Nanobody substitutions against a bacterial BrnT family toxin

Target, a BrnT family toxin: MRITFDPTKRDKTLSERGLDFDDAALIFAGVTLEVEDTRKDYDEMRVICYGLLEGRMIVVGYTPRGADRHVFSMRKANEREQKRIAPLLKV

Starting nanobody, numbered sequentially rather than by an antibody scheme: QVQLVESGGGVVQPGRSLRLSCAASGFTSGPFPMGWYRQAPGKQRELVASIQKIFSPTNYADSVKGRFTISRDNSKNTMYLQMNSLKPEDTAVYYCATVRLRGGDVYPYWGQGTQVTVSS

Predicted complex (target, then binder):
Amino acid sequence: MRITFDPTKRDKTLSERGLDFDDAALIFAGVTLEVEDTRKDYDEMRVICYGLLEGRMIVVGYTPRGADRHVFSMRKANEREQKRIAPLLKV
Amino acid sequence: QVQLVESGGGVVQPGRSLRLSCAASGFTSGPFPMGWYRQAPGKQRELVASIQKIFSPTNYADSVKGRFTISRDNSKNTMYLQMNSLKPEDTAVYYCATVRLRGGDVYPYWGQGTQVTVSS
Repeated sequence: MRITFDPTKRDKTLSERGLDFDDAALIFAGVTLEVEDTRKDYDEMRVICYGLLEGRMIVVGYTPRGADRHVFSMRKANEREQKRIAPLLKV
Repeated sequence: QVQLVESGGGVVQPGRSLRLSCAASGFTSGPFPMGWYRQAPGKQRELVASIQKIFSPTNYADSVKGRFTISRDNSKNTMYLQMNSLKPEDTAVYYCATVRLRGGDVYPYWGQGTQVTVSS
């Protein structure tokens, strides 16, 4: 499975948040929790993925495209998400 | 409202098998990830196996790989955990869990748990 992304958006997220879209591969290889994002009627399916990167809970937004995952967002989980989701990610 | 009901727990000798079931109700739309977790006395709850509709593979804790198999029957909204070659260290309360998107946030839902005891 391959990861794709917009290079401009990757660079902006890295600069502003210190999170590299390339590192989504490490998150996807670990324990994750994925939910289809139905908050809006998007043109493509969007997935909210919770996982861990160096012990930190990270939220990855991606769109499935064939065998690829197109990453469009990475952020640290907020405090409420960490409390709610952490028990589901413990291995 | 989402409800999860586990069944199939019991007391068995080492080397035997059990099949756990998790019946889910109250779902209105969309695929939801489901998983089995366990908590032994004095320990933190840990993931045993998970199954997701979206591209992620099934996931197993290293301690159960090759012995446990997670599956789902979508027509019955039921998830199963086939537990073979049970060991005393598998003794725990087993919980099923899922998540639902509510008001823009992701919320977990847990079953009440079913006891599995492996002893000679």

All structures and binding changes came from computation, and none from experiment.

The first mutant, Gln52Gly in the nanobody's CDR2, scored below the starting design. Gln52 had hydrogen-bonded to the backbone of target Thr32 and Glu34 and rested against Glu34. Glycine kept no stable contact, and binder Pro33 also lost target Leu33. The glutamine amide probably served as an anchor on the target's main chain, so the starting design remained the current lead.

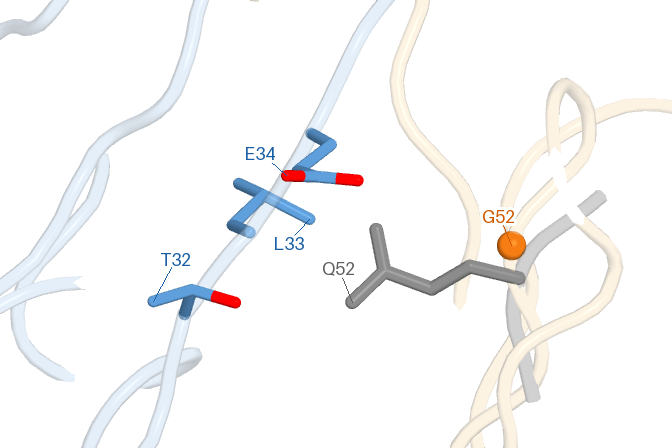
Gln52Gly, with the old side chain in gray, the new residue in orange, and target Thr32, Leu33 and Glu34 in blue. Each close-up shows one of several predicted models, with close polar atoms joined by dashes; the description keeps to bonds found in a majority of the models.

Lys53Ser, at the next CDR2 position, improved predicted binding. Neither lysine nor serine made a lasting contact with the target, and the only other difference was that binder Leu101 lost target Thr38. The contacts did not explain the gain. This mutant became the current lead.

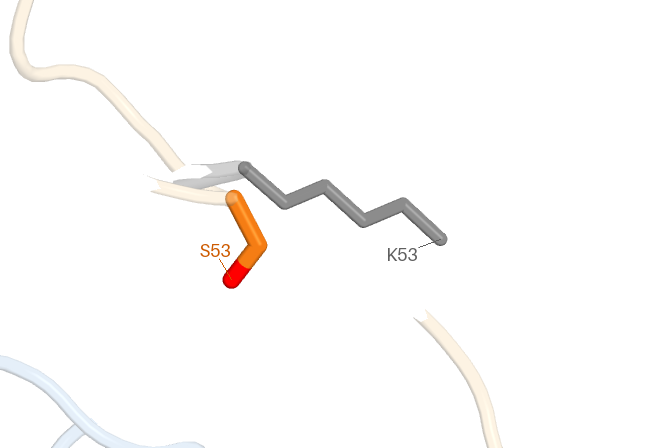
Lys53Ser, with no target residue near enough to be drawn.

With Pro33Tyr added in CDR1, predicted affinity was much higher. Tyrosine lay against target Leu33, as proline had. The larger change was next door, where binder Phe32 gained contacts with target Glu34, Glu36 and Val47, while binder Ile54 gave up Val47. Proline restricts the backbone and lacks an amide hydrogen, so its removal may have let the loop settle better along the target strand. The current lead now carried Pro33Tyr/Lys53Ser.

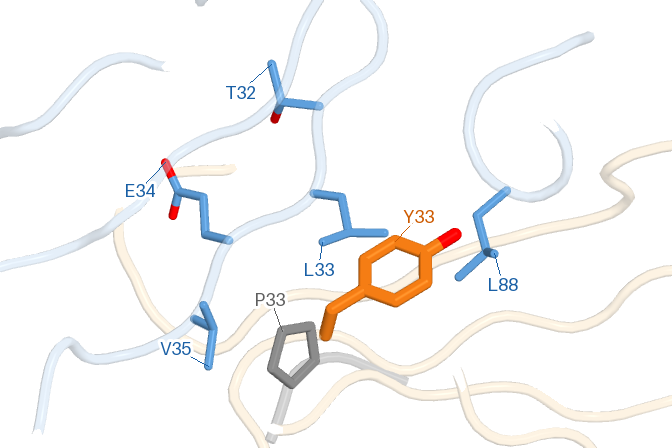
Pro33Tyr beside target Leu33, Glu34, Val35 and Leu88.

Ile54Val in CDR2 left predicted binding essentially unchanged. Valine, shorter by one carbon, still reached target Pro64, suggesting that either branched side chain could serve this nonpolar contact. Framework Leu47 of the binder lost its contact with target Val91 at no evident cost. The substitution was not kept.

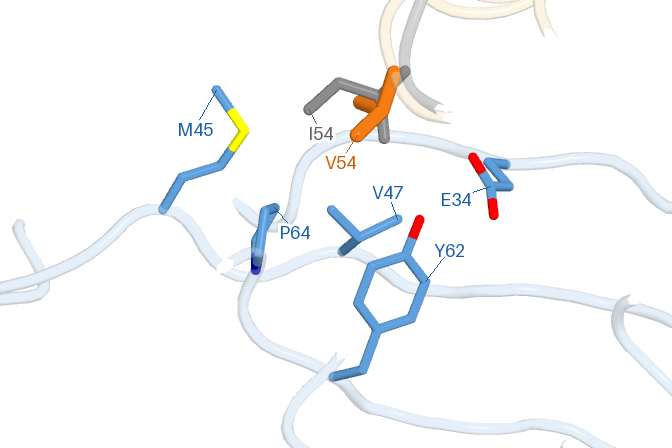
Ile54Val near target Val47, Tyr62 and Pro64.

The triple mutant Tyr33Asp/Asn59Asp/Asp105Glu, spanning all three CDRs, scored far below the current lead. Beforehand, Tyr33 had contacted target Leu33, while Asn59 and Asp105 only grazed target Val31 and Arg84, respectively. The mutant could not be placed reliably on the target, so its contacts were unknown. New carboxylates beside nonpolar Leu33 and Val31 could have been costly to desolvate, but no single substitution could be blamed.

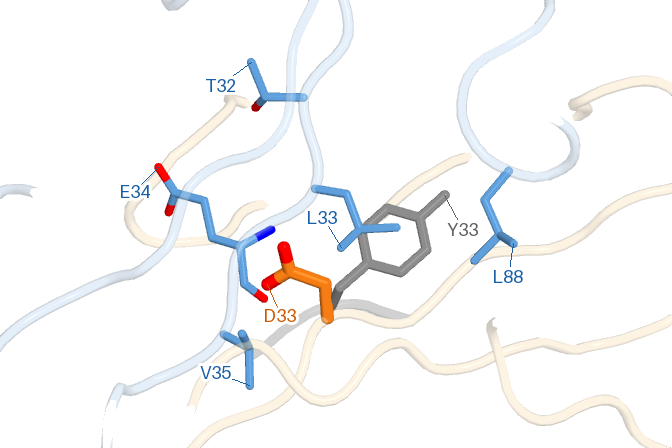
Tyr33Asp, overlaid on the earlier design's pose, near target Leu33, Glu34 and Leu88.

Tyr33Thr/Ser56Arg/Leu101Val was computed to be unfavorable. Thr33 kept target Leu33 and added hydrogen bonds to the backbone of Glu34. In CDR2, Arg56 lost the faint contact that serine had made with target Arg69. In CDR3, Val101 touched target Val35 and Arg39, whereas leucine had covered Asp37, Thr38 and Arg39. CDR1 also rearranged: binder Pro31 engaged target Glu36 and Met45, and binder Phe32 left Glu34, Val35 and Glu36. The shifted loop, the shorter side chain at 101 or repulsion between arginines might each have outweighed the new hydrogen bonds.

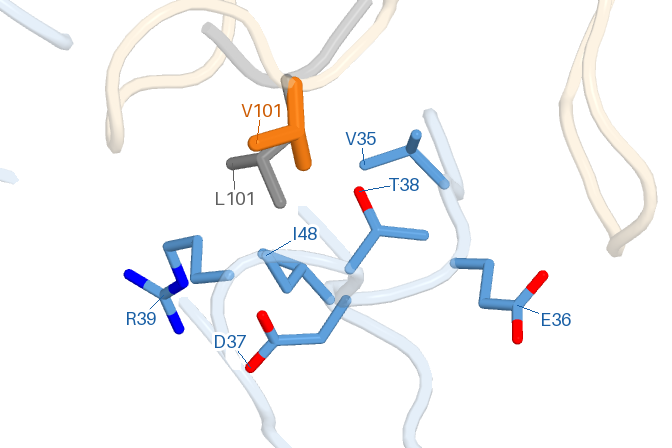
Leu101Val among target Val35, Asp37, Thr38 and Arg39.

Predicted affinity was much lower for Gln52Thr/Tyr107Asp/Pro108Trp. In the current lead, Gln52 hydrogen-bonded to target Thr32 and Glu34, Tyr107 leaned on target Arg84, and Pro108 sat against Arg84 and Leu88. The mutant gave no trustworthy binding geometry. Threonine may have been too short for the strand, and aspartate and tryptophan poorly shaped for the helical surface, but their effects could not be separated.

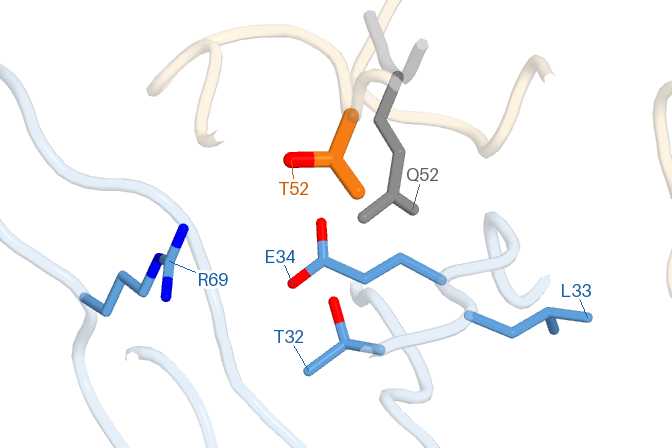
Gln52Thr with target Thr32, Leu33, Glu34 and Arg69.

Asp105Glu alone, in CDR3, scored about level with the current lead. Aspartate had only brushed target Arg84, whereas the longer glutamate lay along it and formed salt bridges with both Arg80 and Arg84. Binder Leu47 traded a contact with target Val91 for one with Lys90. Surface salt bridges often repay little more than the cost of shedding water and ordering flexible side chains, which may have applied here. The current lead stayed as it was.

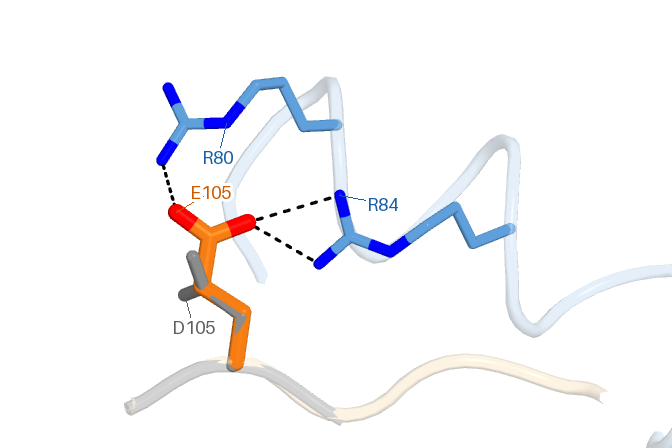
Asp105Glu alongside target Arg80 and Arg84.

Three CDR2 substitutions, Gln52Arg/Phe55Leu/Ser56Tyr, sharply reduced predicted binding. Arg52 kept a hydrogen bond to target Thr32 and formed a salt bridge with Glu34, but it lost the backbone hydrogen bonds and brought positive charge close to target Arg69. Phe55 had spread over target Met1, Tyr62, Pro64, Ala67 and Arg69, while leucine only skimmed Pro64. Tyr56 gained packing against target Glu34, Tyr62 and Arg69. Those gains apparently could not offset some combination of lost backbone bonding, lost aromatic coverage and charge repulsion.

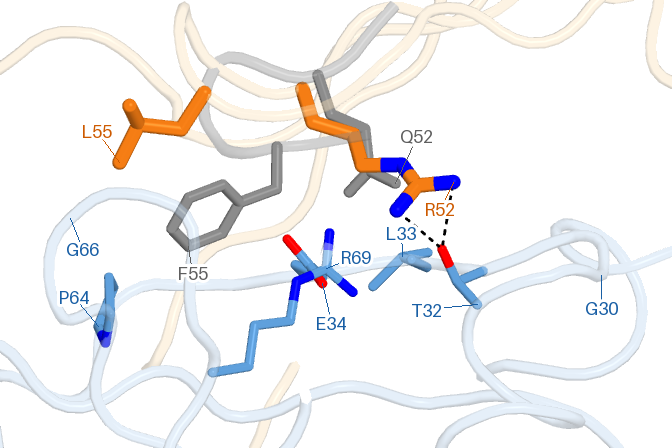
Gln52Arg and Phe55Leu near target Thr32, Glu34, Pro64 and Arg69.

Tyr107Ile in CDR3 was computed to be neutral and was set aside. Isoleucine met target Arg84 as tyrosine had. Binder Val106 lost its backbone hydrogen bond to Arg84, while binder Asp105 gained contact with that arginine and a salt bridge to target Arg80. An aromatic ring did not appear necessary at 107, although these neighboring changes might have offset each other.

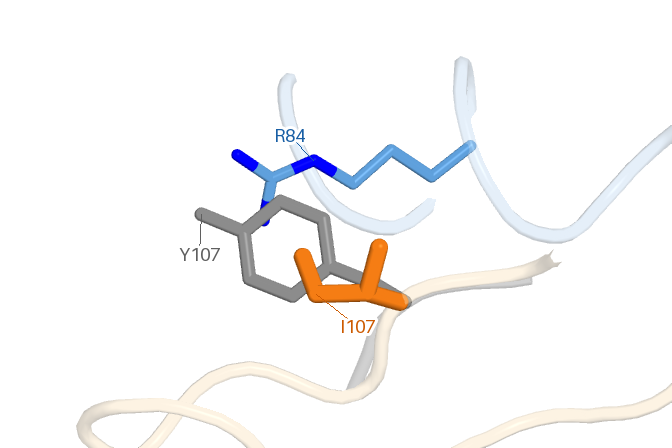
Tyr107Ile next to target Arg84.

Gly104Pro, also in CDR3, made no appreciable difference to predicted affinity. Both residues had only glancing contact with target Arg39. The loop seemed to accept a stiffer backbone at this edge of the interface without benefiting from it, and glycine was retained.

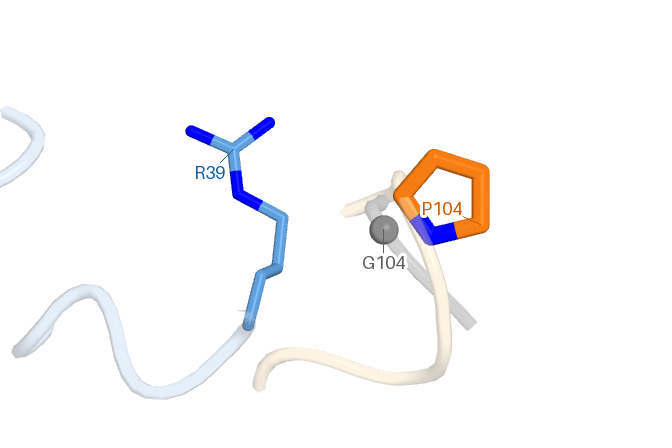
Gly104Pro near target Arg39.

Pro108Met was computed to be strongly unfavorable. This CDR3 proline had fitted against target Arg84 and Leu88, and methionine kept only Leu88. The backbone hydrogen bond from binder Val106 to Arg84 disappeared, as did the contact of binder Phe55 with target Tyr62. New contacts from binder Asn59, Val99 and Asp105 to target Val31, Val35 and Arg80, respectively, did not compensate. The compact proline ring probably both suited the helical surface and held CDR3 in shape.

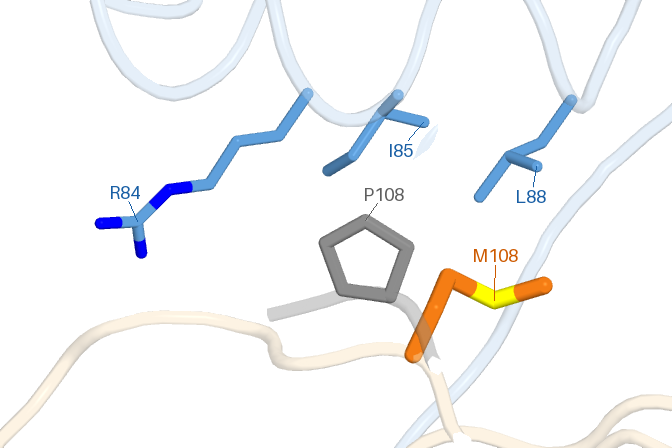
Pro108Met beside target Arg84, Ile85 and Leu88.

The CDR1 mutant Phe32Ser scored about the same as the current lead. Phenylalanine had touched target Glu34, Val35, Glu36, Met45 and Val47, and serine held none of these. Elsewhere, binder Ser56 gained a hydrogen bond to target Glu34 and binder Phe55 lost target Tyr62. The contacts did not readily explain this tolerance, which suggested that the ring contributed less than its broad footprint implied. Phe32 stayed.

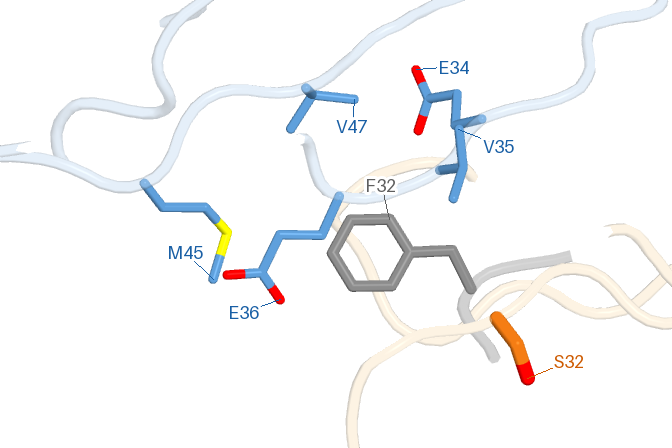
Phe32Ser with target Glu34, Val35, Glu36, Met45 and Val47.

For Tyr33Ile/Gln52His/Ile54Val, predicted binding was greatly reduced. Ile33 contacted target Glu34 instead of Leu33. His52 still hydrogen-bonded to target Thr32 and Glu34, but no longer to the backbone of Glu34, and Val54 lost touch with target Pro64. Binder Phe32 also came away from target residues 34 to 36. Because Ile54Val alone had been neutral, the likelier cause was a poorer fit along the strand from the substitutions at 33 and 52, singly or together.

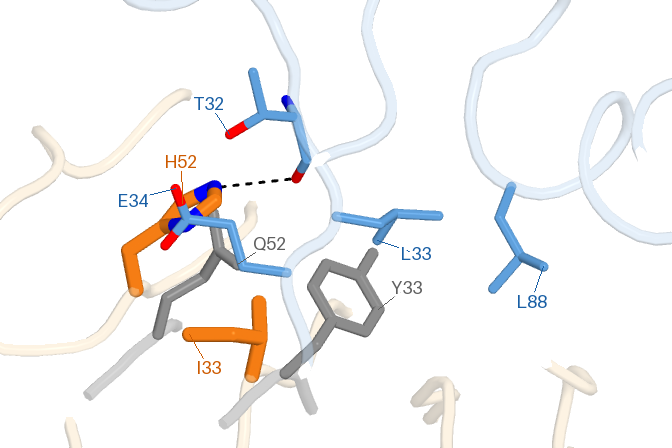
Gln52His and Tyr33Ile near target Thr32, Leu33, Glu34 and Leu88.

With Tyr107Phe, predicted affinity hardly moved. Phenylalanine preserved the contact with target Arg84, so the tyrosine hydroxyl appeared dispensable. Together with the isoleucine result, this suggested that position 107 could use several sizable nonpolar surfaces against the arginine side chain. The substitution was not carried forward.

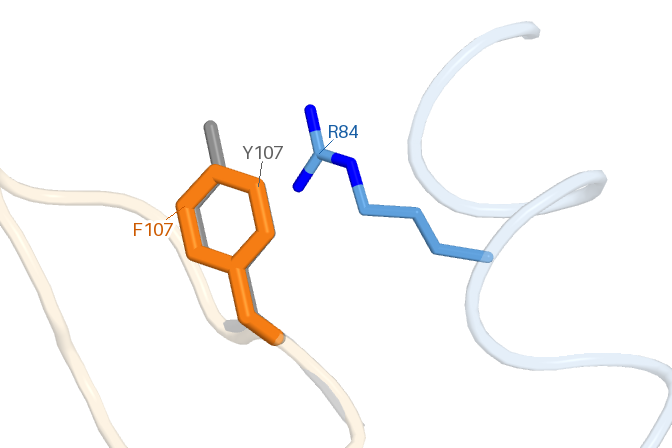
Tyr107Phe beside target Arg84.

Tyr33Gly scored on a par with the current lead and was not adopted. Glycine gave up the packing against target Leu33 but formed a main-chain hydrogen bond with the backbone of Glu34. Binder Leu47 and Asn59 both gained contact with target Val31. Since the entire side chain could go, the earlier gain from Pro33Tyr may have owed more to removing proline than to adding a ring, though glycine's new contacts could also have compensated.

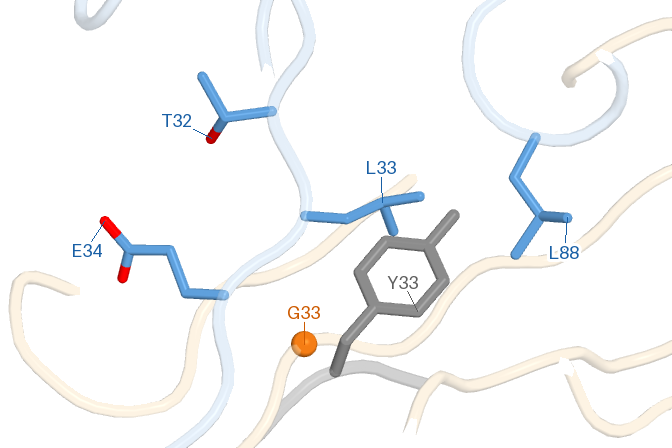
Tyr33Gly with target Thr32, Leu33, Glu34 and Leu88.

Ile54Val/Pro57Val/Asp105Glu scored above the current lead. Val54 reached target Tyr62 as well as Pro64. Val57 lightly touched target Arg69, where the CDR2 proline had made no persistent contact, and Glu105 again formed salt bridges with target Arg80 and Arg84. Binder Gln52 added contact with target Leu33. Ile54Val and Asp105Glu had each been neutral alone, which pointed to Pro57Val, perhaps through a relaxed CDR2 backbone, or to a combined effect. Pro57Val was not tested separately. All three substitutions entered the current lead.

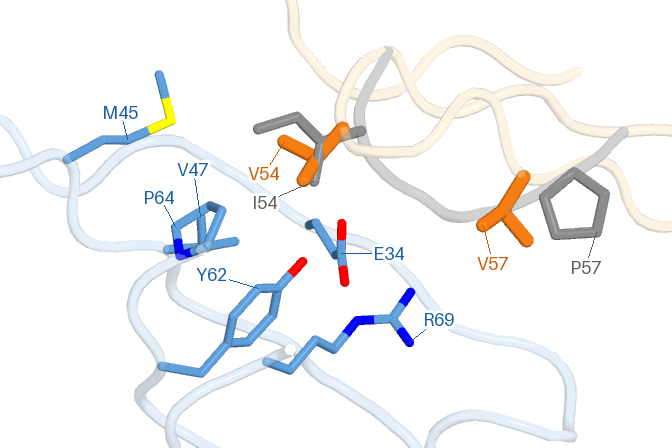
Ile54Val and Pro57Val near target Glu34, Tyr62, Pro64 and Arg69.

On that background, Thr28Ser/Gly30Ser/Tyr107Ile left predicted binding about the same. CDR1 positions 28 and 30 had no stable contact with the target before or after. Ile107 stayed against target Arg84, although that arginine lost its packing with binder Glu105 and its hydrogen bond to the backbone of binder Val106. These details seemed to matter little, and the mutant was not kept.

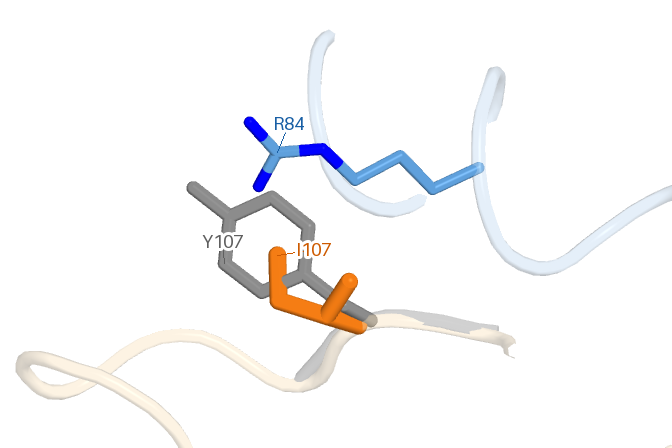
Tyr107Ile with target Arg84.

The best design overall was Pro33Tyr/Lys53Ser/Ile54Val/Pro57Val/Asp105Glu. Its predicted affinity was much higher than that of the starting nanobody, and its interface was modelled with confidence.

Final sequence: QVQLVESGGGVVQPGRSLRLSCAASGFTSGPFYMGWYRQAPGKQRELVASIQSVFSVTNYADSVKGRFTISRDNSKNTMYLQMNSLKPEDTAVYYCATVRLRGGEVYPYWGQGTQVTVSS

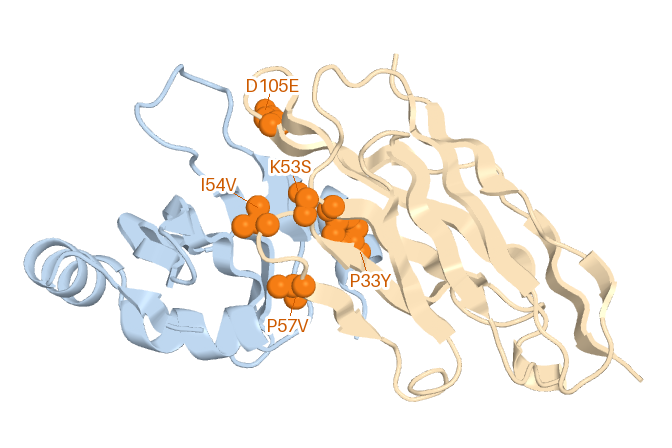
The whole final complex, with the target in pale blue, the binder in pale orange and the side chains that differ from the start as orange spheres.

The predictions favored a binder that engaged both the target's strand around Leu33 and Glu34 and its helical surface around Arg84 and Leu88. Single substitutions gave the clearest support to binder Gln52, whose neutral amide bonded to the backbone of target Thr32 and Glu34, and to binder Pro108, whose small rigid ring met Arg84 and Leu88. Position 33 did well with tyrosine or glycine in place of proline, and serine was preferred to lysine at 53. Aromatic Phe55 and a branched aliphatic residue at 54 covered the patch around target Tyr62 and Pro64, although Phe55 was never changed alone. Valine at 57 was favored in combination with Val54 and Glu105.

Mostly nonpolar binder side chains completed the modelled interface: Tyr37 and Trp110 on target Leu88, Leu47 on Val31, Val99 on Leu33, Leu101 on residues 37 to 39, and Val106 on Val35 and Tyr50. Their individual contributions were not tested. Binder position 107 accepted tyrosine, phenylalanine or isoleucine, and positions 28, 30, 32 and 104 tolerated the replacements tried.

The predictions argued against removing the Gln52 side chain or replacing Pro108 with a larger residue. Mutants with aspartate, threonine or isoleucine at 33, or with an arginine at 52 or 56 near target Arg69, also fared poorly, though always alongside other substitutions. Extra salt bridges and hydrogen bonds did not reliably raise predicted affinity, and the fit of the loops against the target appeared to matter more.